# Editing an antibody Fv against a bacterial DUF4160 protein

A lysine stands out on one strand of the target, a bacterial DUF4160 domain-containing protein, offering both a positive charge and a long hydrocarbon stem.

Target sequence: MPTAIKLGSYRFHFYSDEGNEPPHIHVETPDGECKFWLDPIRLARNKGVSPQNIRQIERIIFEYRDFLEDKFHEYFSHEK

Starting Fv: VH: EVQLVESGPGLVKPSETLSLTCTVSRFSKIIYSDTWIRQPPGKGLEWIGGIEPFLPPSYSSWAKSRVTISVDTSKNQFSLKLSSVTAADTAVYYCARNDPKDPIVLIPITLWGQGTLVTVSS VL: DIQMTQSPSSLSASVGDRVTITCQSIKSIGDDDLGWYQQKPGKAPKLLIYEAKKLASGVPSRFSGSGSGTDFTLTISSLQPEDFATYYCAGHDFKLNLITFGQGTKVEIK

The predicted pose of the binder on its target:
Amino acid sequence: MPTAIKLGSYRFHFYSDEGNEPPHIHVETPDGECKFWLDPIRLARNKGVSPQNIRQIERIIFEYRDFLEDKFHEYFSHEK
Amino acid sequence: EVQLVESGPGLVKPSETLSLTCTVSRFSKIIYSDTWIRQPPGKGLEWIGGIEPFLPPSYSSWAKSRVTISVDTSKNQFSLKLSSVTAADTAVYYCARNDPKDPIVLIPITLWGQGTLVTVSS
Amino acid sequence: DIQMTQSPSSLSASVGDRVTITCQSIKSIGDDDLGWYQQKPGKAPKLLIYEAKKLASGVPSRFSGSGSGTDFTLTISSLQPEDFATYYCAGHDFKLNLITFGQGTKVEIK
């Protein structure tokens, strides 16, 4: 599971088997994990992450969307 | 290239507040982690605390009661205040940052200032 | 705060020797939570190894990192005169977002 960003207690990462999906990012926290779509930015799944942490994660994703999209495409560019 | 420079008084009286500023030569909108580390003469490195975008500062357990770390993005600066100093707080103080050109993980400390000696003495 | 214990506290070795320094965390940490730093007298520390095993930019290939969980190792495969320094590991507690340095290992060249 390659990490795109590790910021505080948030880990933004990918799963290797999701290359055929639209641009997205998974986020691990001490409380749980969630998934966001990047285009448009929208919560896709939440497993135990508090509403407060979800809002904070969304702010981070809005600030760094271009970087996260670039990492998504870079990571999955190795698939044929 | 990004450079970090510590500034502030080199001599502080006991019971007063140690105040340092780190100036970052090129502030980036990219992800960063700004930290303060100190090293008493002849001793090891001691992490004080750090600050990251959108998050409150994190402090070592000893620092929580006496330390404030803050950021002034308009001046490309982050700061350290350490209250109620004693001789035990005499050390070289480093500011440090994760280099935005390198790893996507903010925890490795890739950029260090040269360090500034702060002496606590009457 | 995570307790990080380095061993040995100091060592002396000859040029060309293989040098091994260990770092033990009191609790398991991820590979992406461990780094190794080199500090020469009068200078700021310099990152050598990140994510437990990856060489930082510009670091000679004689340096390597290994280990996982609670036990990590820095190896210098053939010690050079410029490797006289003190070496530190640093661990990150992901859940609390705290960093702790080990106490350091001073490497002296005979």

Numbering is sequential along each chain. Binder residues carry VH or VL; unlabelled residues belong to the target. All structures here are computer-generated, and every binding outcome is predicted from them rather than measured.

That lysine, K6, pairs with VL D32 and VL D33. Beside it, CDR-L3 covers the G8–S9 loop, while CDR-H1 and CDR-H2 reach a helical surface running from Q56 to F67.

## VH L55A and VH I104Y

Q: What follows from shrinking a CDR-H2 leucine and making a CDR-H3 isoleucine aromatic?

A: By the model, this mutant is far less likely to bind than the start. VH L55 originally rests against L7 and Y10, and VH I104 against F67. Lost hydrophobic contact or crowding could be responsible, but the mutant cannot be placed reliably.

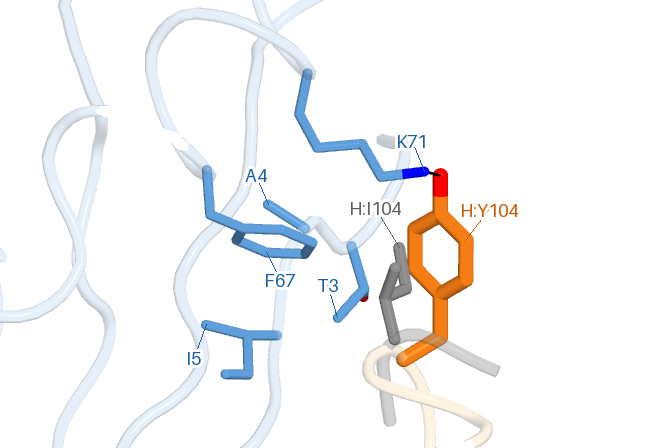
VH I104Y near target I5, F67 and K71, with the old side chain gray, the new one orange and target residues blue. Dashes in these pictures mark polar contacts in a single prediction; some don't hold up in repeat predictions, and the text doesn't count them.

## VH I31L, VH F54P and VL F94G

Q: How does the design fare with an isoleucine changed to leucine and two phenylalanines replaced?

A: Predicted binding becomes less likely. In the start, VH I31 meets I5, Y64 and F67; VH F54 meets R59, I60 and E63; and VL F94 covers K6 and S9 through R11. Proline and glycine probably cover less surface than those rings, though the new pose is uncertain.

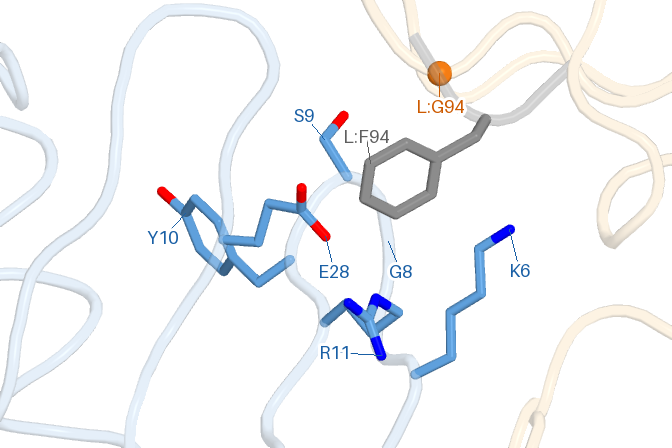
VL F94G beside target K6, S9, Y10 and R11.

## VH I31A, VH Y32T and VH L55A

Q: What if three VH side chains get smaller?

A: The model finds binding far less likely and settles on no clear pose. VH Y32 only grazes L7 to begin with, so trimming the hydrophobic contacts of VH I31 and VH L55 seems the likelier cause.

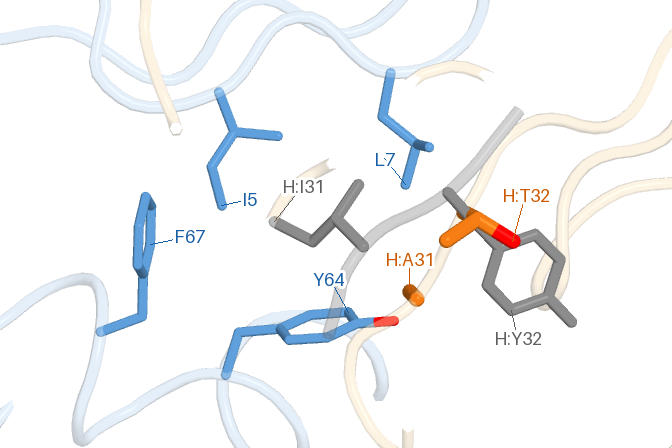
VH I31A and VH Y32T, overlaid on the earlier pose, near target I5, L7, Y64 and F67.

## VH I31R and VL L96P

Q: What do an arginine in CDR-H1 and a proline in CDR-L3 do?

A: They make binding less likely, by the model. Arginine would bring charge among I5, Y64 and F67. VL L96 only brushes S9, but proline could reshape its loop. Without a dependable pose, both explanations are guesses.

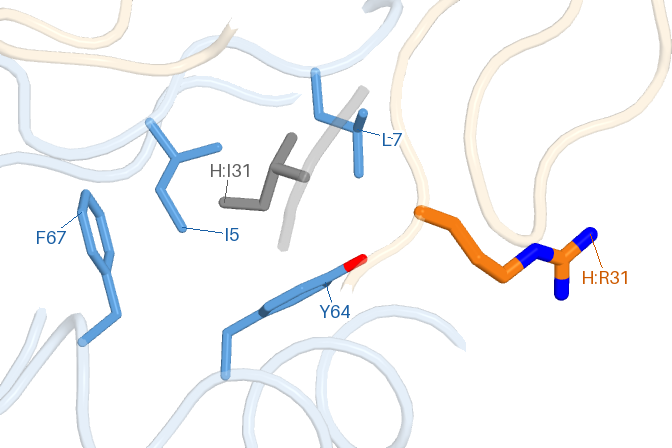
VH I31R, overlaid on the earlier pose, near target I5, Y64 and F67.

## VH I30Q, VH V105S and VL L96I

Q: How do two polar replacements and a leucine isomer compare with the start?

A: The mutant is about as likely to bind, by the model, and is not kept. VH Q30 loses a faint Y64 contact, VH S105 only skims K6 where valine packs, and VL I96 still brushes S9. VH F54 gains contact with Y64, perhaps offsetting the small losses.

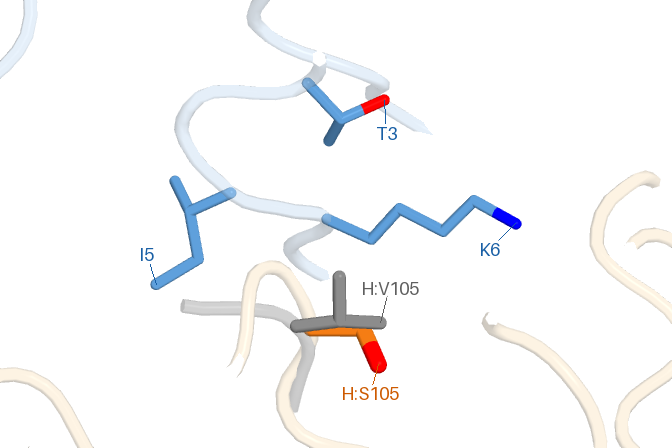
VH V105S beside target T3, I5 and K6.

## VL F94M and VL N97Q

Q: What happens with more flexible side chains in CDR-L3?

A: Binding is computed to be far less likely. In the start, VL F94 packs along the target loop and makes a backbone hydrogen bond to S9, while VL N97 sits against G8. This fit may depend on shape, but no trustworthy pose shows what changes.

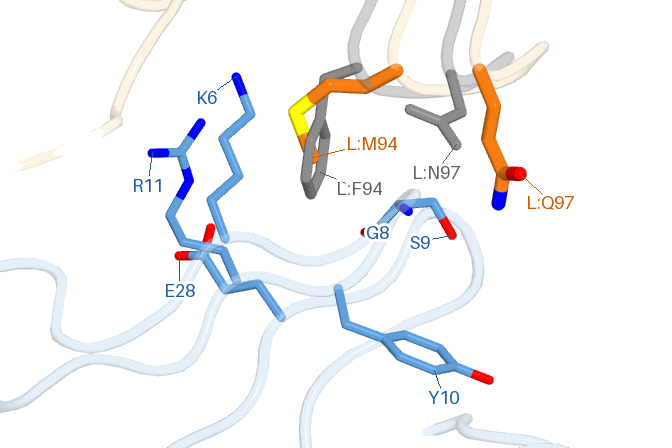
VL F94M and VL N97Q near target G8, S9, Y10 and R11.

## VH I104V and VL F94L

Q: What if two side chains shrink but stay hydrophobic?

A: The model rates this mutant less likely to bind. VH V104 shifts from F67 to T3 and A4. VL L94 keeps S9 but lacks the ring's contacts with K6, Y10 and R11, and VL D32 loses its K6 salt bridge. Leucine may be too small to span this patch.

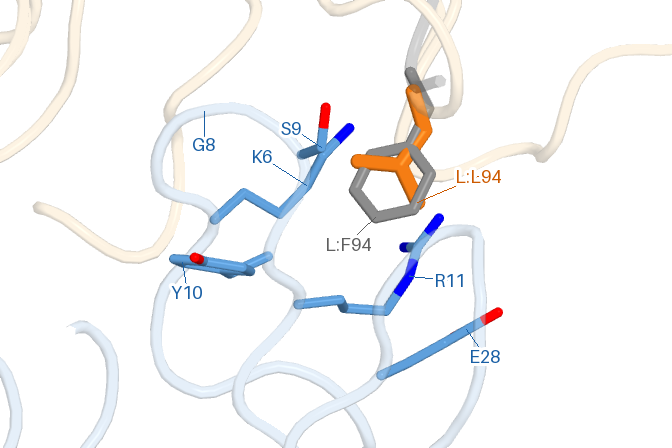
VL F94L beside target K6, S9, Y10 and R11.

## VH I31T and VL N97S

Q: How do small hydroxyl side chains fare here?

A: They leave binding less likely in the prediction. Threonine offers I5, Y64 and F67 less hydrophobic surface, and serine may fall short of G8. The pose is too uncertain to confirm either idea.

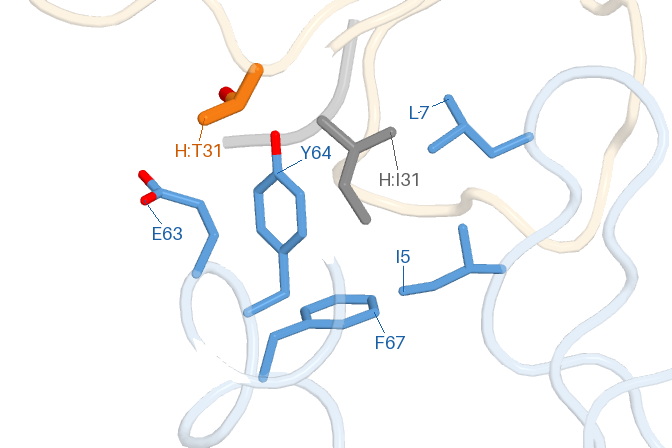
VH I31T, overlaid on the earlier pose, near target I5, Y64 and F67.

## VH K29H and VH I104E

Q: What comes of a histidine in CDR-H1 and an acid in CDR-H3?

A: The modelled likelihood of binding hardly moves, so the start remains the best design so far. Light contacts from VH K29 to E63 and Y64 disappear, as does VH I104's packing on F67, while VH F54 gains Y64. Neither original side chain appears essential.

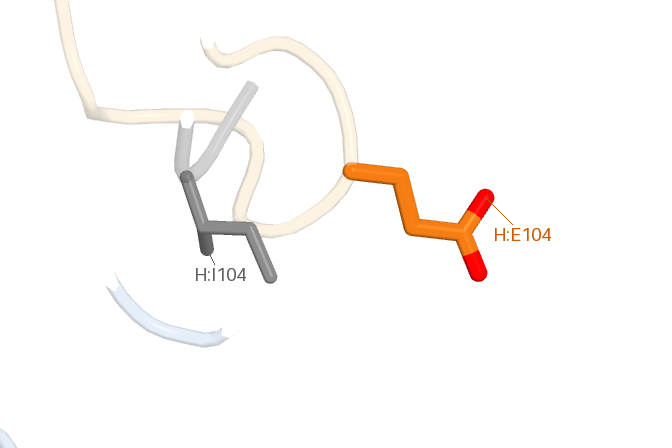
VH I104E, with the old binder overlaid on the new pose and no target residue near enough to draw.

## VH F54L and VH P103G

Q: What if a CDR-H2 ring becomes leucine and a CDR-H3 proline becomes glycine?

A: This mutant is more likely to bind, by the model, and both edits carry forward. VH L54 keeps I60 and E63, gives up R59 and adds a backbone hydrogen bond to Q56. VH G103 newly grazes A4 and K71, and its flexibility may permit VH D102's new backbone hydrogen bond to K71. Either edit could account for the gain.

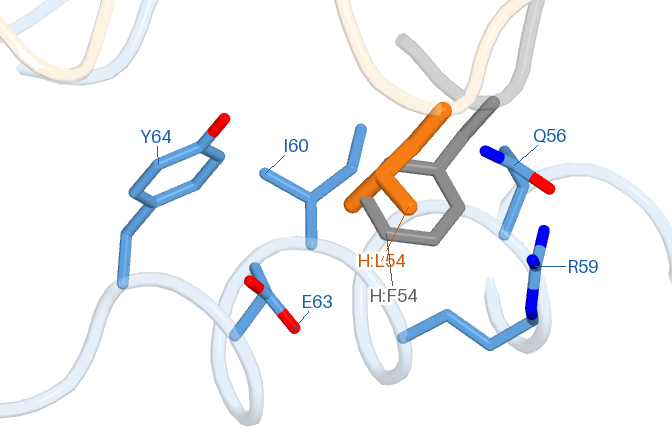
VH F54L beside target Q56, R59, I60 and E63.

## VH L54I and VH V105L

Q: Does reshaping these aliphatic side chains matter?

A: Predicted binding is about as likely as for the best design so far, which stays. VH I54 retains I60 and E63, trading the Q56 hydrogen bond for Y64 packing. VH L105 keeps valine's current I5 contact but loses K6. Both positions seem to allow some variation.

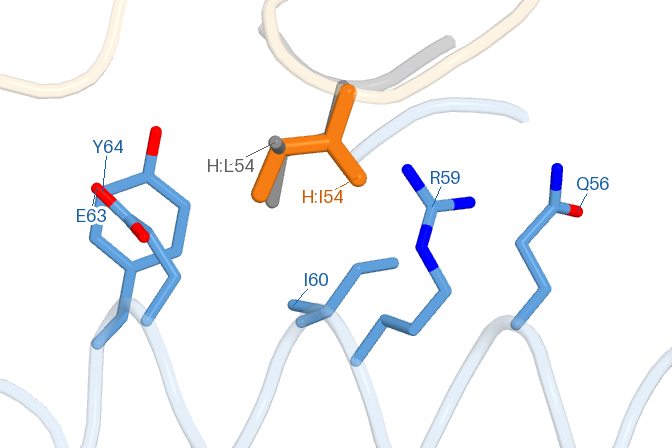
VH L54I beside target Q56, I60, E63 and Y64.

## VH I31F, VH E52Q and VL D31F

Q: What results from adding two rings and removing two negative charges?

A: Binding becomes more likely, by the model, and all three edits are kept. VH F31 lies against the aromatic Y64 and F67, leaving I5. VH Q52 retains L7 and its hydrogen bond to the G8 backbone, adding another to the K6 backbone; unlike glutamate, its side chain can donate. VL F31 reaches R11 and E28, where aspartate has no lasting contact. Elsewhere, VH I30 gains E63 and VH D102 loses its K71 bond. The credit cannot be divided.

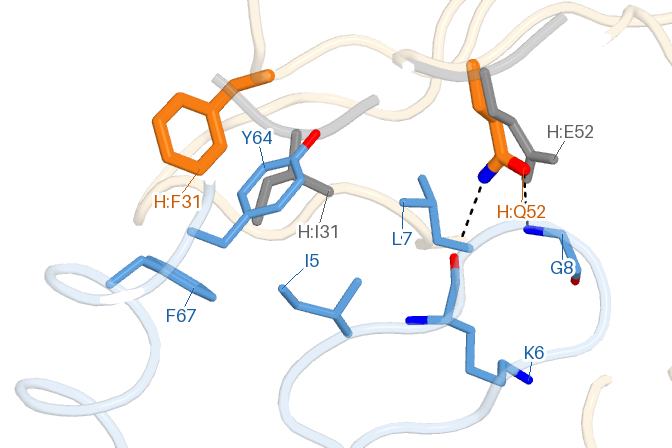
VH I31F and VH E52Q near target K6, L7, G8, Y64 and F67.

## VL F31R and VL N97L

Q: What if the VL ring just added becomes arginine and an asparagine becomes leucine?

A: The model makes binding far less likely. VL R31 lets go of R11 and E28, possibly repelled by R11, and VL L97 leaves G8. VL F94 and VL K95 both lose their backbone hydrogen bonds to S9, suggesting that CDR-L3 is unseated.

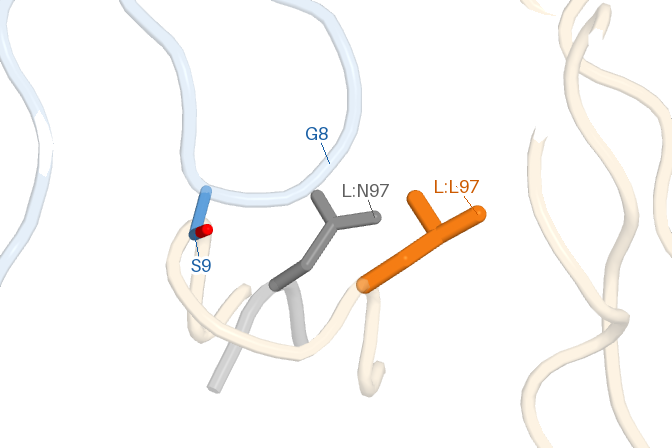
VL N97L beside target G8 and S9.

## VH L106Y and VL F94Q

Q: How does adding a ring to CDR-H3 while removing one from CDR-L3 turn out?

A: The mutant is predicted to be less likely to bind. VH Y106 exchanges K6 packing for a glancing G8 contact. VL F94 by now spans S9, Y10, R11, T29 and P30; glutamine keeps only P30, and both CDR-L3 hydrogen bonds to S9 vanish. VH I104 gains L7 packing and a backbone bond with K6, apparently too little compensation.

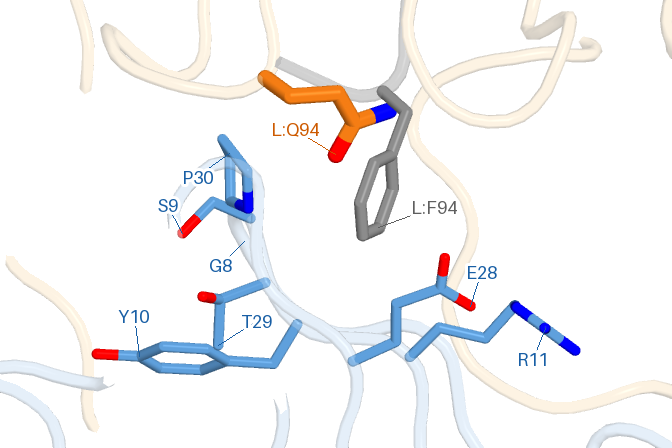
VL F94Q near target S9, Y10, R11, T29 and P30.

## VH I30R and VH K101L

Q: What if CDR-H1 gains a positive charge and CDR-H3 loses one?

A: By the model, binding is more likely, and both edits stay. VH R30 preserves the packing and backbone hydrogen bond with Y64, forms salt bridges with E63 and D66, and hydrogen-bonds to the E63 backbone. VH Q52 loses its K6 bond. Neither residue at VH 101 steadily touches the target, so charge pairing is the plausible, though unisolated, cause.

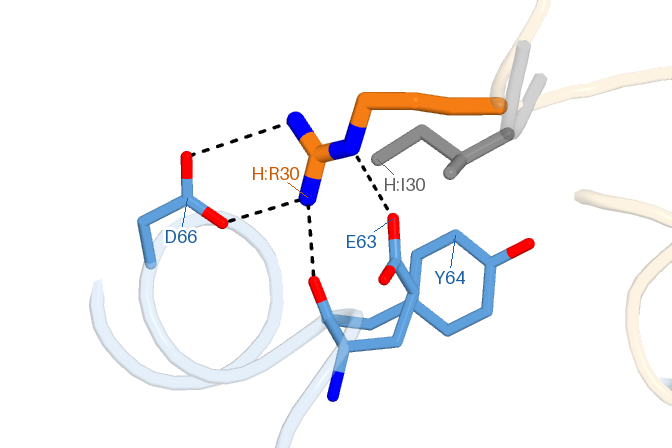
VH I30R beside target E63, Y64 and D66.

## VH P100I and VL H92Y

Q: What do an isoleucine in CDR-H3 and a tyrosine in CDR-L3 bring?

A: Computed binding is far less likely than for the best design so far. VL Y92 turns a faint G8 contact into a hydrogen bond with its backbone, while VH 100 has no steady contact before or after. However, VH R30 loses its E63 salt bridge and VL F31 loses E28. The loops may shift, but these contacts do not fully explain so large a drop.

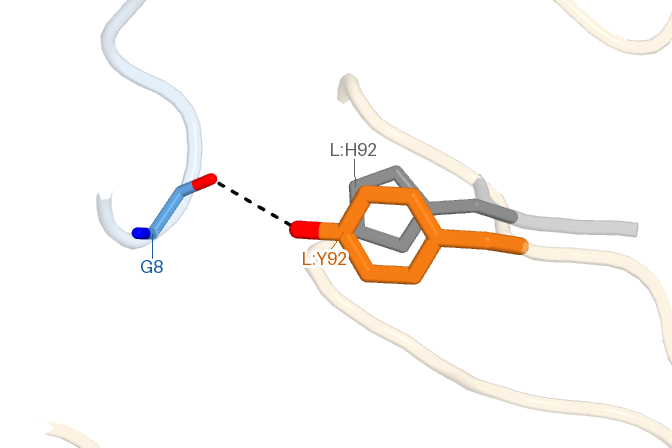
VL H92Y beside target G8.

## What the target wants

The overall best design carries VH I30R, I31F, E52Q, F54L, K101L and P103G, plus VL D31F. By the model, it is far more likely to bind than the start, with moderate confidence in its interface.

Final Fv: VH: EVQLVESGPGLVKPSETLSLTCTVSRFSKRFYSDTWIRQPPGKGLEWIGGIQPLLPPSYSSWAKSRVTISVDTSKNQFSLKLSSVTAADTAVYYCARNDPLDGIVLIPITLWGQGTLVTVSS VL: DIQMTQSPSSLSASVGDRVTITCQSIKSIGFDDLGWYQQKPGKAPKLLIYEAKKLASGVPSRFSGSGSGTDFTLTISSLQPEDFATYYCAGHDFKLNLITFGQGTKVEIK

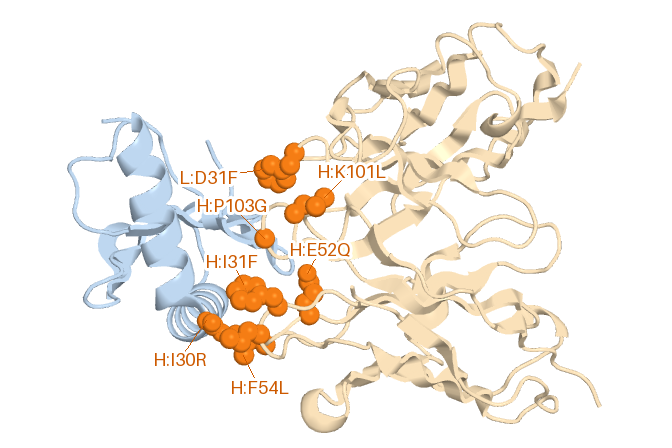
The final complex, with the target pale blue, the binder pale orange and side chains that differ from the start as orange spheres.

Because every mutant combines edits, preferences at single positions are inferences. Along the helical surface, the predictions favor arginine at VH 30 for E63 and D66, phenylalanine at VH 31 for Y64 and F67, and leucine or isoleucine at VH 54 for I60.

Along the strands and loop, they favor glutamine at VH 52 and leucine at VH 55 around L7, with VL D33 retained opposite K6. They also favor phenylalanines at VL 31 and VL 94 near R11, asparagine at VL 97 against G8, and a CDR-L3 backbone that hydrogen-bonds to S9.

VH 104 and VH 105 tolerate some change. The predictions argue against small or polar residues at VH 31, alanine at VH 55, replacing VL F94 or VL N97, and gaining one hydrogen bond at the expense of established contacts.